The binder covers a patch made mostly of β-strands and their neighboring loops on a FimD/PapC C-terminal domain-containing protein from Klebsiella pneumoniae. Every structure and outcome here is a computational prediction, and none comes from an assay.

The target sequence: KLESLPVRANYAGNIGRRALIQLEMPGDKPVPYGSTVTIKNSANTQANIVSDEGMVYLSGLQDSGELLVLWGQRQDQRCNATYQLLPTQGSLTTSKAICR

The starting design, an 89-residue minibinder: MSKLQKFIIWFENQIKKNIKKLSAFMIAFLKDILQDLKQADKEDPKMQREMLEHILEEMEFFLKNLPKKFKKDKKVLNKMIKKLKKLLS

Here is the predicted structure of the unmutated complex.
């Protein structure tokens, strides 16, 4: 029953969309536990930590965009993912994204 | 102090109490929910109730989508859901 967001439009616009995203690398490998995820082109960049099975909770998302995922400082310890969130009346959704 | 304000204090204390036991992404979600609860506290009773019902739906959706291995996360979130349902009853 996610018919509408019952908050003030100003508050709703500030929080953006929220999602549980499952991050996988090619070959169905999950992104490493402890990786940091940054939302590209976000003025309020916050880094969230990847948990087991490549799962991360992100907020402040647009309908689609890019993520930078890092688990070290080397070039082979990072990947990029594109996310796409389905249209919904609510704010919280799930998505899968391939991180390359 | 209203029932909602008491719930918010309890909710925040549950986050602090469990901060080392919960996954990082559960902590991030619960902090967003805490912010939503604080916003609801600022609203009139009709809007407040609608906001709390929406928050409950998000918490239930999050619980439904947790993999089985997140047992500690599920236990804590379910306790929070039950207490919020009681507040709304």

On the target, L20, Y57 and L92 offer nonpolar surface, flanked by positively charged R18 and the acidic D52 and E53. The binder meets them with helix 2, helix 3 and the loop that follows. Each variant is made from the template, the best design so far, and compared with it. Substitutions always refer to the binder.

## Across the binding face

What do D36E, E58I, F62W and F70R do together? Binder D36 and E58 form salt bridges with target R18, F62 rests on target L20, Y57 and L92, and F70 lies against target D52.

Predicted binding is far weaker, with no reliable docking arrangement. Tryptophan may be too bulky at 62, but the combination leaves the cause open.

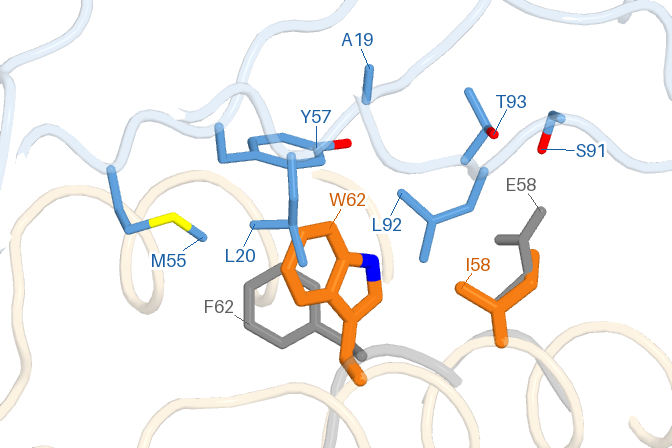
F62W and E58I overlaid on the template's pose near target L20, Y57 and L92, with old side chains gray, new ones orange and target residues blue. Dashes in these pictures mark polar contacts in a single prediction; the text goes by what most predictions agree on, which may be fewer bonds.

## Aspartate 32

How does D32F fare? The binder's aspartate makes a salt bridge with target R18 and hydrogen bonds to target Y57 and S59.

This substitution alone is predicted to be strongly deleterious, and the binder cannot be placed with confidence. A phenyl ring supplies neither charge nor hydrogen bonds, which this site probably needs.

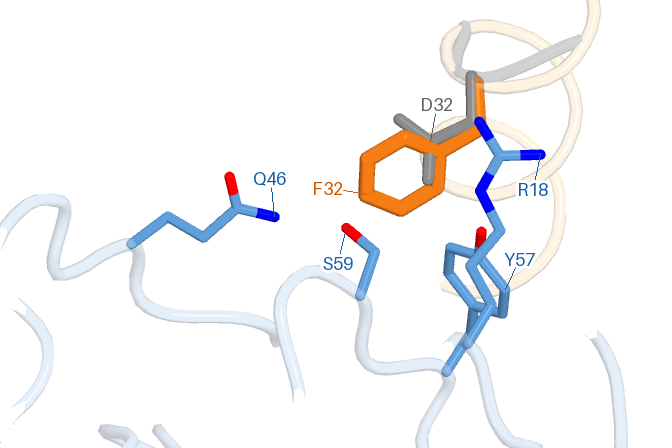
D32F overlaid on the template's pose beside target R18, Y57 and S59.

## Around the edge

What comes of S23K, E43D, E50D and E57R? Binder S23 grazes target S51, and the three glutamates have no lasting contact with the target.

Predicted binding stays about level, so the template stands. Binder K23 gains a salt bridge to target D52, and D43 one to target R8. Such exposed charge pairs may add little because water already solvates them well.

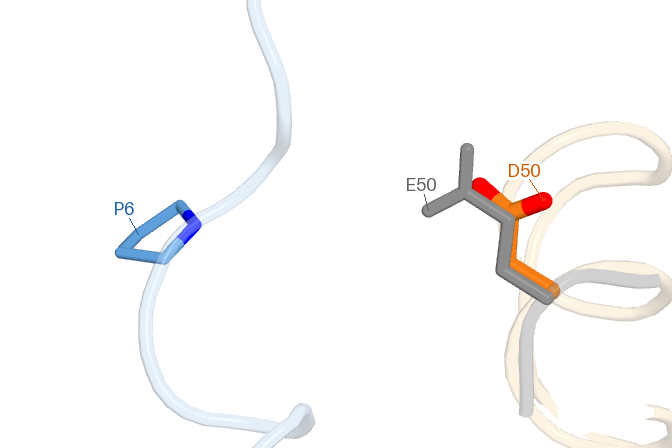
E50D with target P6.

## Glutamine 39

Does Q39M make a difference? The glutamine, on binder helix 2, leans against target Y11.

The change is predicted to be neutral and is not kept. Methionine lies against the same tyrosine, so the glutamine's amide seems dispensable.

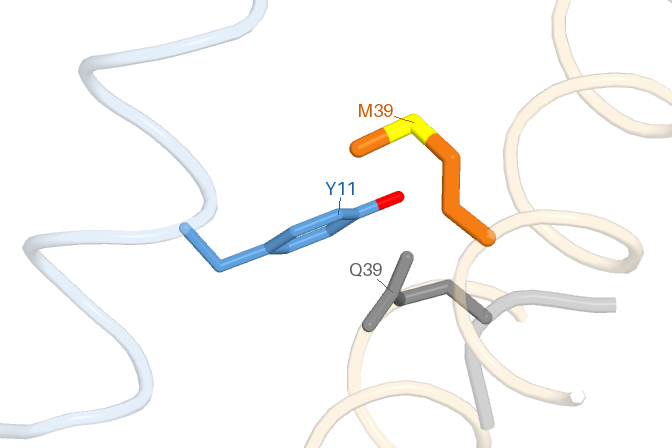
Q39M beside target Y11.

## Both helices and two loops

What happens with S23R, D32I, M51L and F70K? Binder S23 and M51 brush target S51 and V7 respectively, D32 bonds with target R18, Y57 and S59, and F70 meets target D52.

The variant is predicted to bind far worse, and no dependable pose emerges. Losing the aspartate at 32 is again a likely cause, though the other substitutions may contribute.

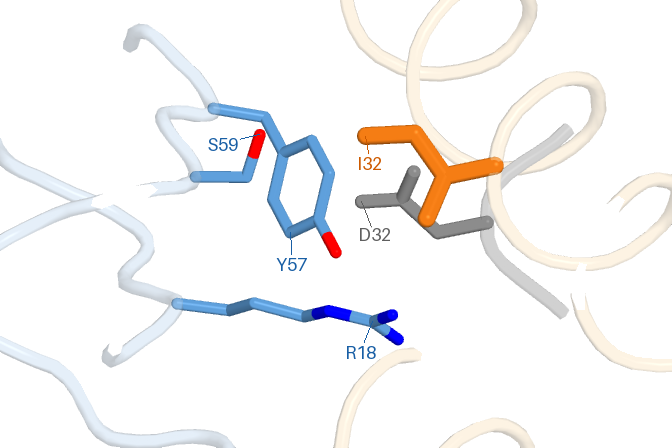
D32I near target R18, Y57 and S59.

## Positions 23, 29, 57 and 67

How about S23A, F29V, E57R and P67R? Binder F29 sits against target Y57 and P67 against target E53, while S23 skims target S51 and binder E57 makes no steady contact.

The set is expected to hurt badly, leaving the binder's position uncertain. E57R already appeared in a neutral variant, so suspicion falls more on the shortened side chain at 29 or the loss of a proline that may shape the loop.

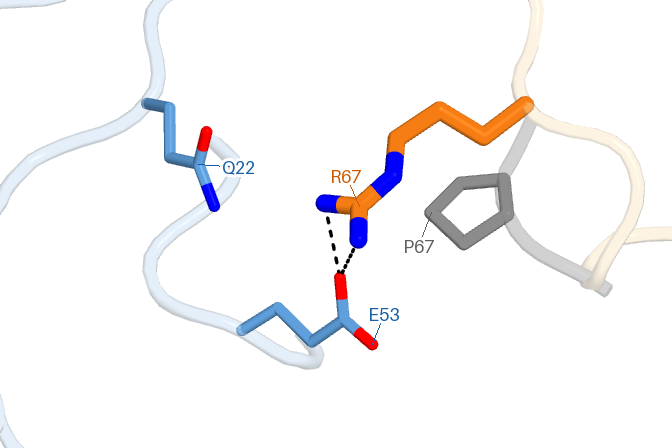
P67R near target Q22 and E53.

## Phenylalanine 70

What does F70M do? This phenylalanine, in the loop after binder helix 3, rests against target D52.

Predicted binding is stronger, and the variant becomes the template. Methionine only brushes target S51 and D52, but binder P67 now reaches target D52 and binder F25 reaches target M55. A flexible side chain may let its neighbors settle more closely.

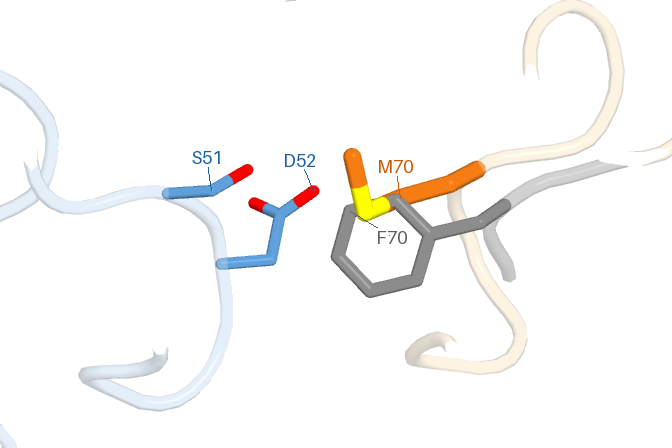
F70M beside target S51 and D52.

## Phenylalanine 25

How does the interface take F25L? From binder helix 2, the ring lies across target L20, S51, M55, V56 and Y57.

The variant is predicted to bind better, and L25 joins M70 in the template. Leucine keeps these contacts except Y57, while binder P67 gains target M55 and binder M51 gains target V7. A smaller side chain that is still hydrophobic probably seats the binder more comfortably.

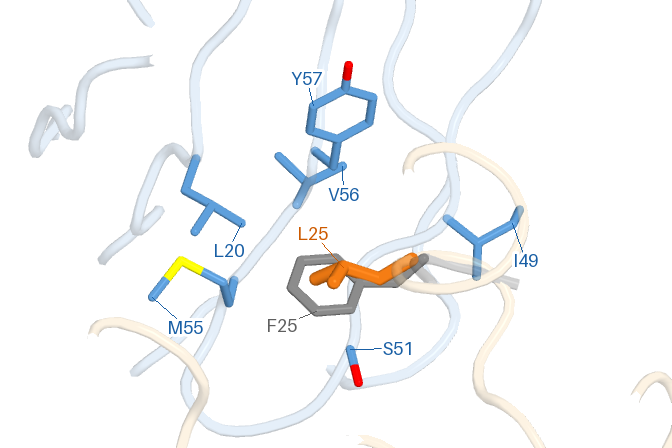
F25L among target L20, S51, M55, V56 and Y57.

## Glutamate 43

What is the effect of E43Q? The glutamate, in the loop between binder helices 2 and 3, has no stable partner on the target.

Predicted binding hardly moves, and the template is unchanged. Glutamine rests on target Y11 and hydrogen bonds to it, but this peripheral contact seems to be worth little.

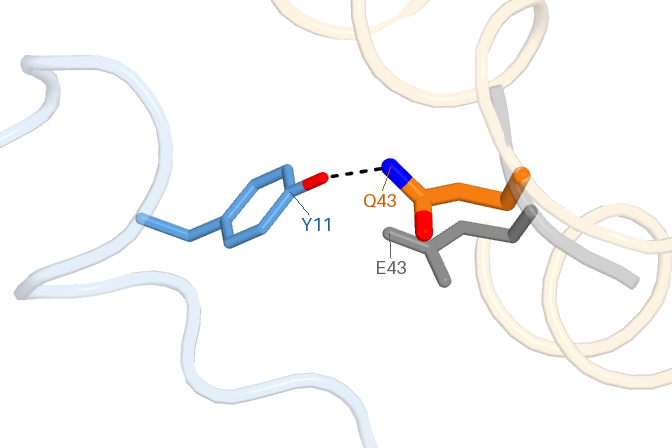
E43Q beside target Y11.

## Positions 25, 39, 50 and 67

What follows from L25Q, Q39E, E50G and P67A? Binder L25 covers target L20, S51, M55 and V56, Q39 touches target Y11, and P67 meets target D52, E53 and M55. E50 has no steady contact.

Together they are predicted to be highly deleterious. Binder Q25 retains only target S51, A67 just grazes target E53, E39 leaves target Y11, and D32 loses its salt bridge to target R18. A polar amide on the hydrophobic patch is a plausible culprit, as is the loss of the proline.

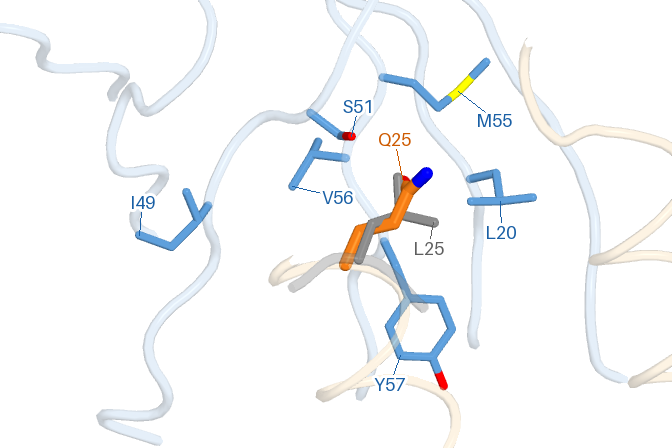
L25Q among target L20, S51, M55, V56 and Y57.

## Rearranging charges

Where do D36R, Q39D, E58Q and K69Y lead? Binder D36 and E58 pair with target R18, Q39 contacts target Y11, and K69 lies on target D52.

Predicted binding is much weaker. The binder shifts, both salt bridges vanish, and binder R36 sits close to target R18. Repulsion between the arginines probably contributes, and a new hydrogen bond from binder Y69 to target E53 does not compensate.

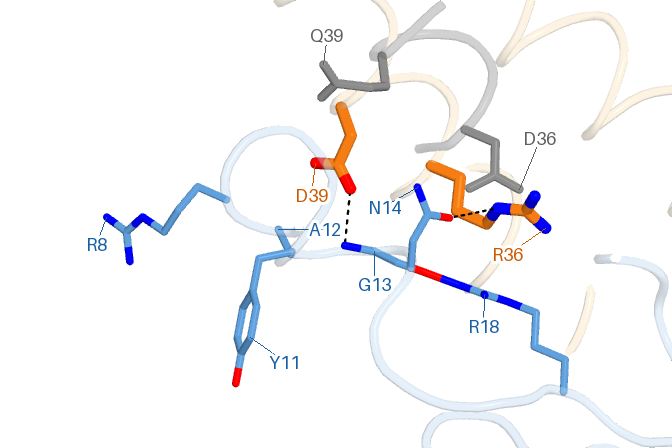
D36R and Q39D near target Y11, A12, G13 and R18.

## Aspartate 44

Does D44E matter? This binder loop residue makes no sustained contact with the target.

The substitution is expected to make little difference and is left behind. Glutamate keeps the charge and likewise finds no partner.

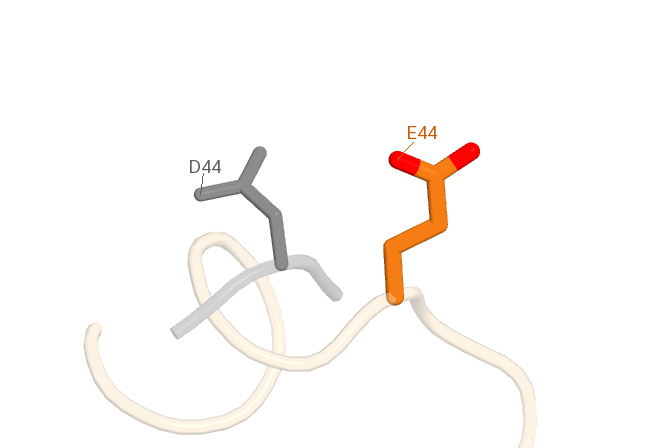
D44E, with no target residue close enough to draw.

## Position 39 again

What does Q39Y bring? The template's glutamine still leans on target Y11.

The predicted effect is neutral, so glutamine stays. Tyrosine makes no steady contact with the target, which suggests that touching Y11 from here is optional.

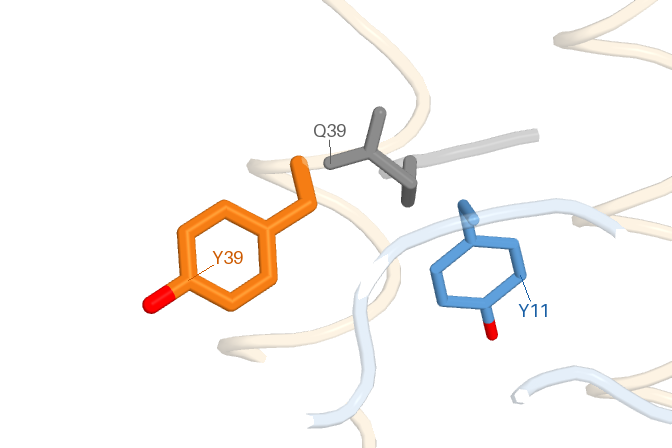
Q39Y near target Y11.

## Helix 3 and its loop

How do M47K, E58M, F62M and K69S work out? Binder M47 skims target V7, E58 pairs with target R18, F62 covers target L20, Y57 and L92, and K69 rests on target D52.

The set is expected to help, and the template takes on all of it. Binder M58 trades the salt bridge for contact with target L92, and M62 keeps the phenylalanine's partners. Binder S69 hydrogen bonds to target D52, K47 has no steady contact, and L25 now reaches target Y57. Flexible methionines may mold better to the nonpolar surface, though no single substitution can be credited.

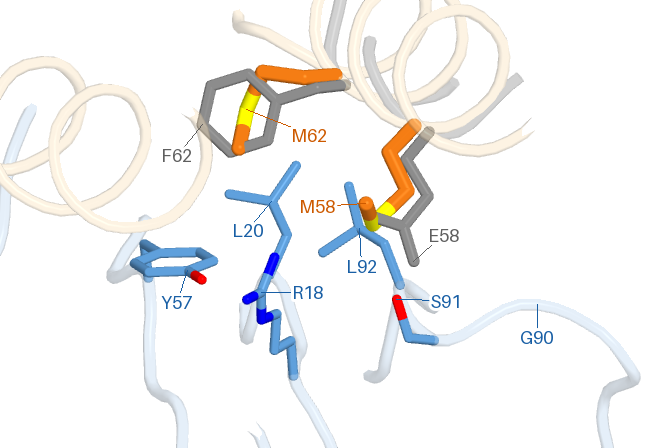
F62M and E58M near target R18, L20, Y57 and L92.

## Positions 32, 33, 54 and 57

What changes with D32E, I33V, H54L and E57D? Binder D32 now lies against target R18 and hydrogen bonds to target Y57. Binder I33 grazes target R18, H54 meets target V7 and G90, and E57 has no steady contact.

The variant is predicted to bind about as well as the template, which stays. Binder E32 regains the salt bridge to target R18 and the hydrogen bond to target S59, while L54 loses the histidine's contacts. Gains and losses may cancel, but either acid appears workable at 32.

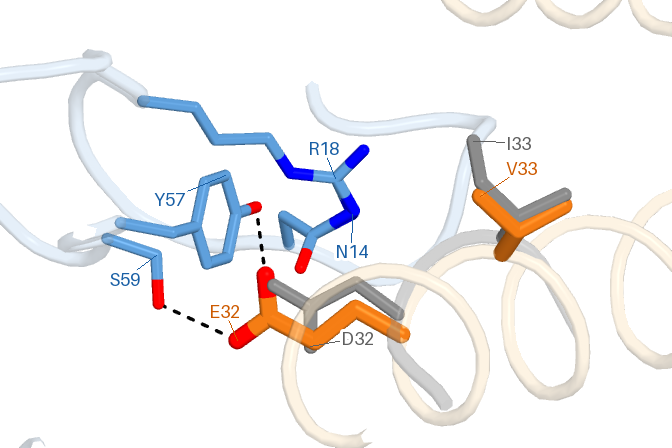
D32E and I33V near target R18, Y57 and S59.

## Phenylalanine 61

How does F61Y compare? The ring, on binder helix 3, lies along target L92, T93 and T94.

Predicted binding is essentially unchanged, and F61 remains. Tyrosine keeps those contacts and adds hydrogen bonding to target T94, including its backbone. That may only repay the cost of taking the hydroxyl out of water.

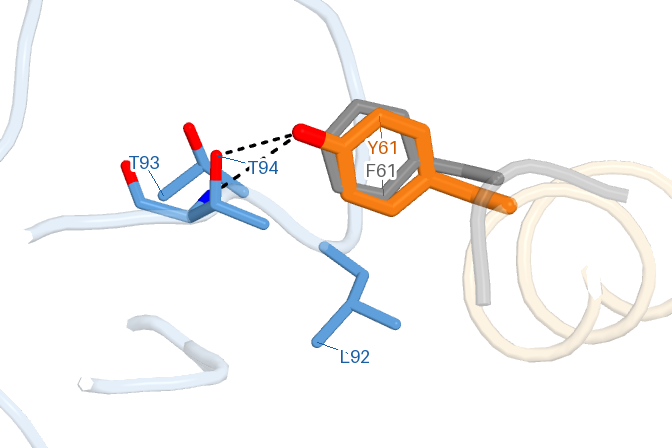
F61Y along target L92, T93 and T94.

## Alanine 28

What results from A28S? This small residue on binder helix 2 sits against target Y57.

It is predicted to be neutral and is not carried forward. Serine hydrogen bonds to target N48 instead, apparently an even trade.

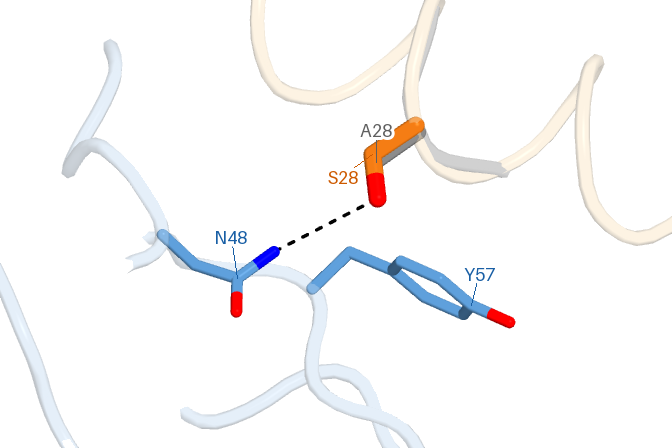
A28S between target N48 and Y57.

## Positions 23, 62, 65 and 67

What do S23N, M62G, N65I and P67H do? Binder S23 brushes target S51, and N65 lightly touches target L20, M55 and T94. Binder M62 covers target L20, Y57 and L92, and P67 meets target D52, E53 and M55.

The variant is predicted to bind worse and is set aside. Binder N23 hydrogen bonds to target Y33 and S51, and I65 settles on target L20, L92 and T94. However, G62 only grazes target L92, H67 keeps just target E53, and M70 loses its contacts. The gap left by glycine and the disturbed loop probably outweigh the gains.

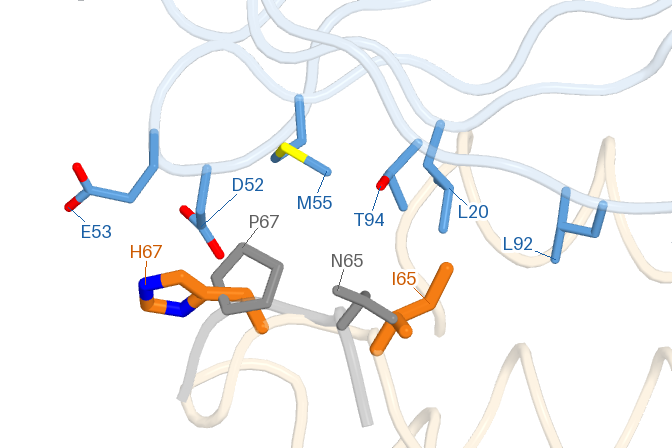
N65I and P67H near target L20, E53, L92 and T94.

## What this target wants

The best design carries F25L, M47K, E58M, F62M, K69S and F70M. It is predicted to bind far better than the starting design, with a confidently modelled interface.

Its sequence: MSKLQKFIIWFENQIKKNIKKLSALMIAFLKDILQDLKQADKEDPKKQREMLEHILEMMEFMLKNLPKSMKKDKKVLNKMIKKLKKLLS

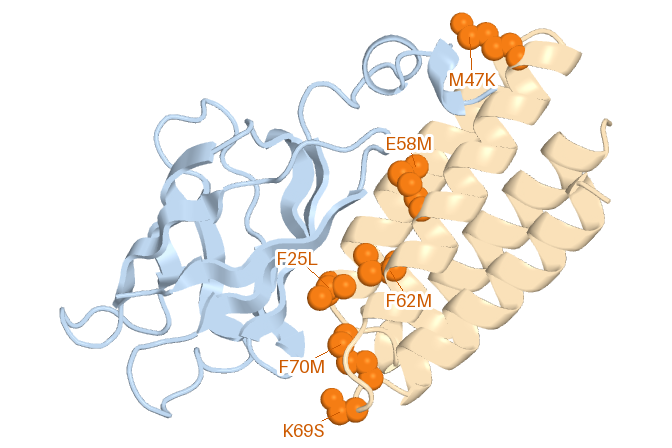
The final complex, with the target pale blue, the binder pale orange and the side chains changed from the start as orange spheres.

The predictions favor hydrophobic side chains of moderate size over target L20, Y57 and L92: leucine at binder position 25 and, on the evidence of a combined variant, methionine at 58 and 62. Binder F29 completes this cover, and either phenylalanine or tyrosine at 61 suits target L92 through T94.

Beside that patch, they favor an acid at binder 32, facing target R18 and Y57, with D36 also pairing with R18. In the binder loop, P67, S69 and the flexible M70 fit the surface around target D52.

The clearest thing to avoid is a hydrophobic replacement for the acid at 32. Combined variants also caution against arginine at 36, glutamine at 25, valine at 29, tryptophan or glycine at 62, a positive charge at 70, and removing P67. Extra hydrogen bonds and salt bridges around the rim bring little predicted benefit.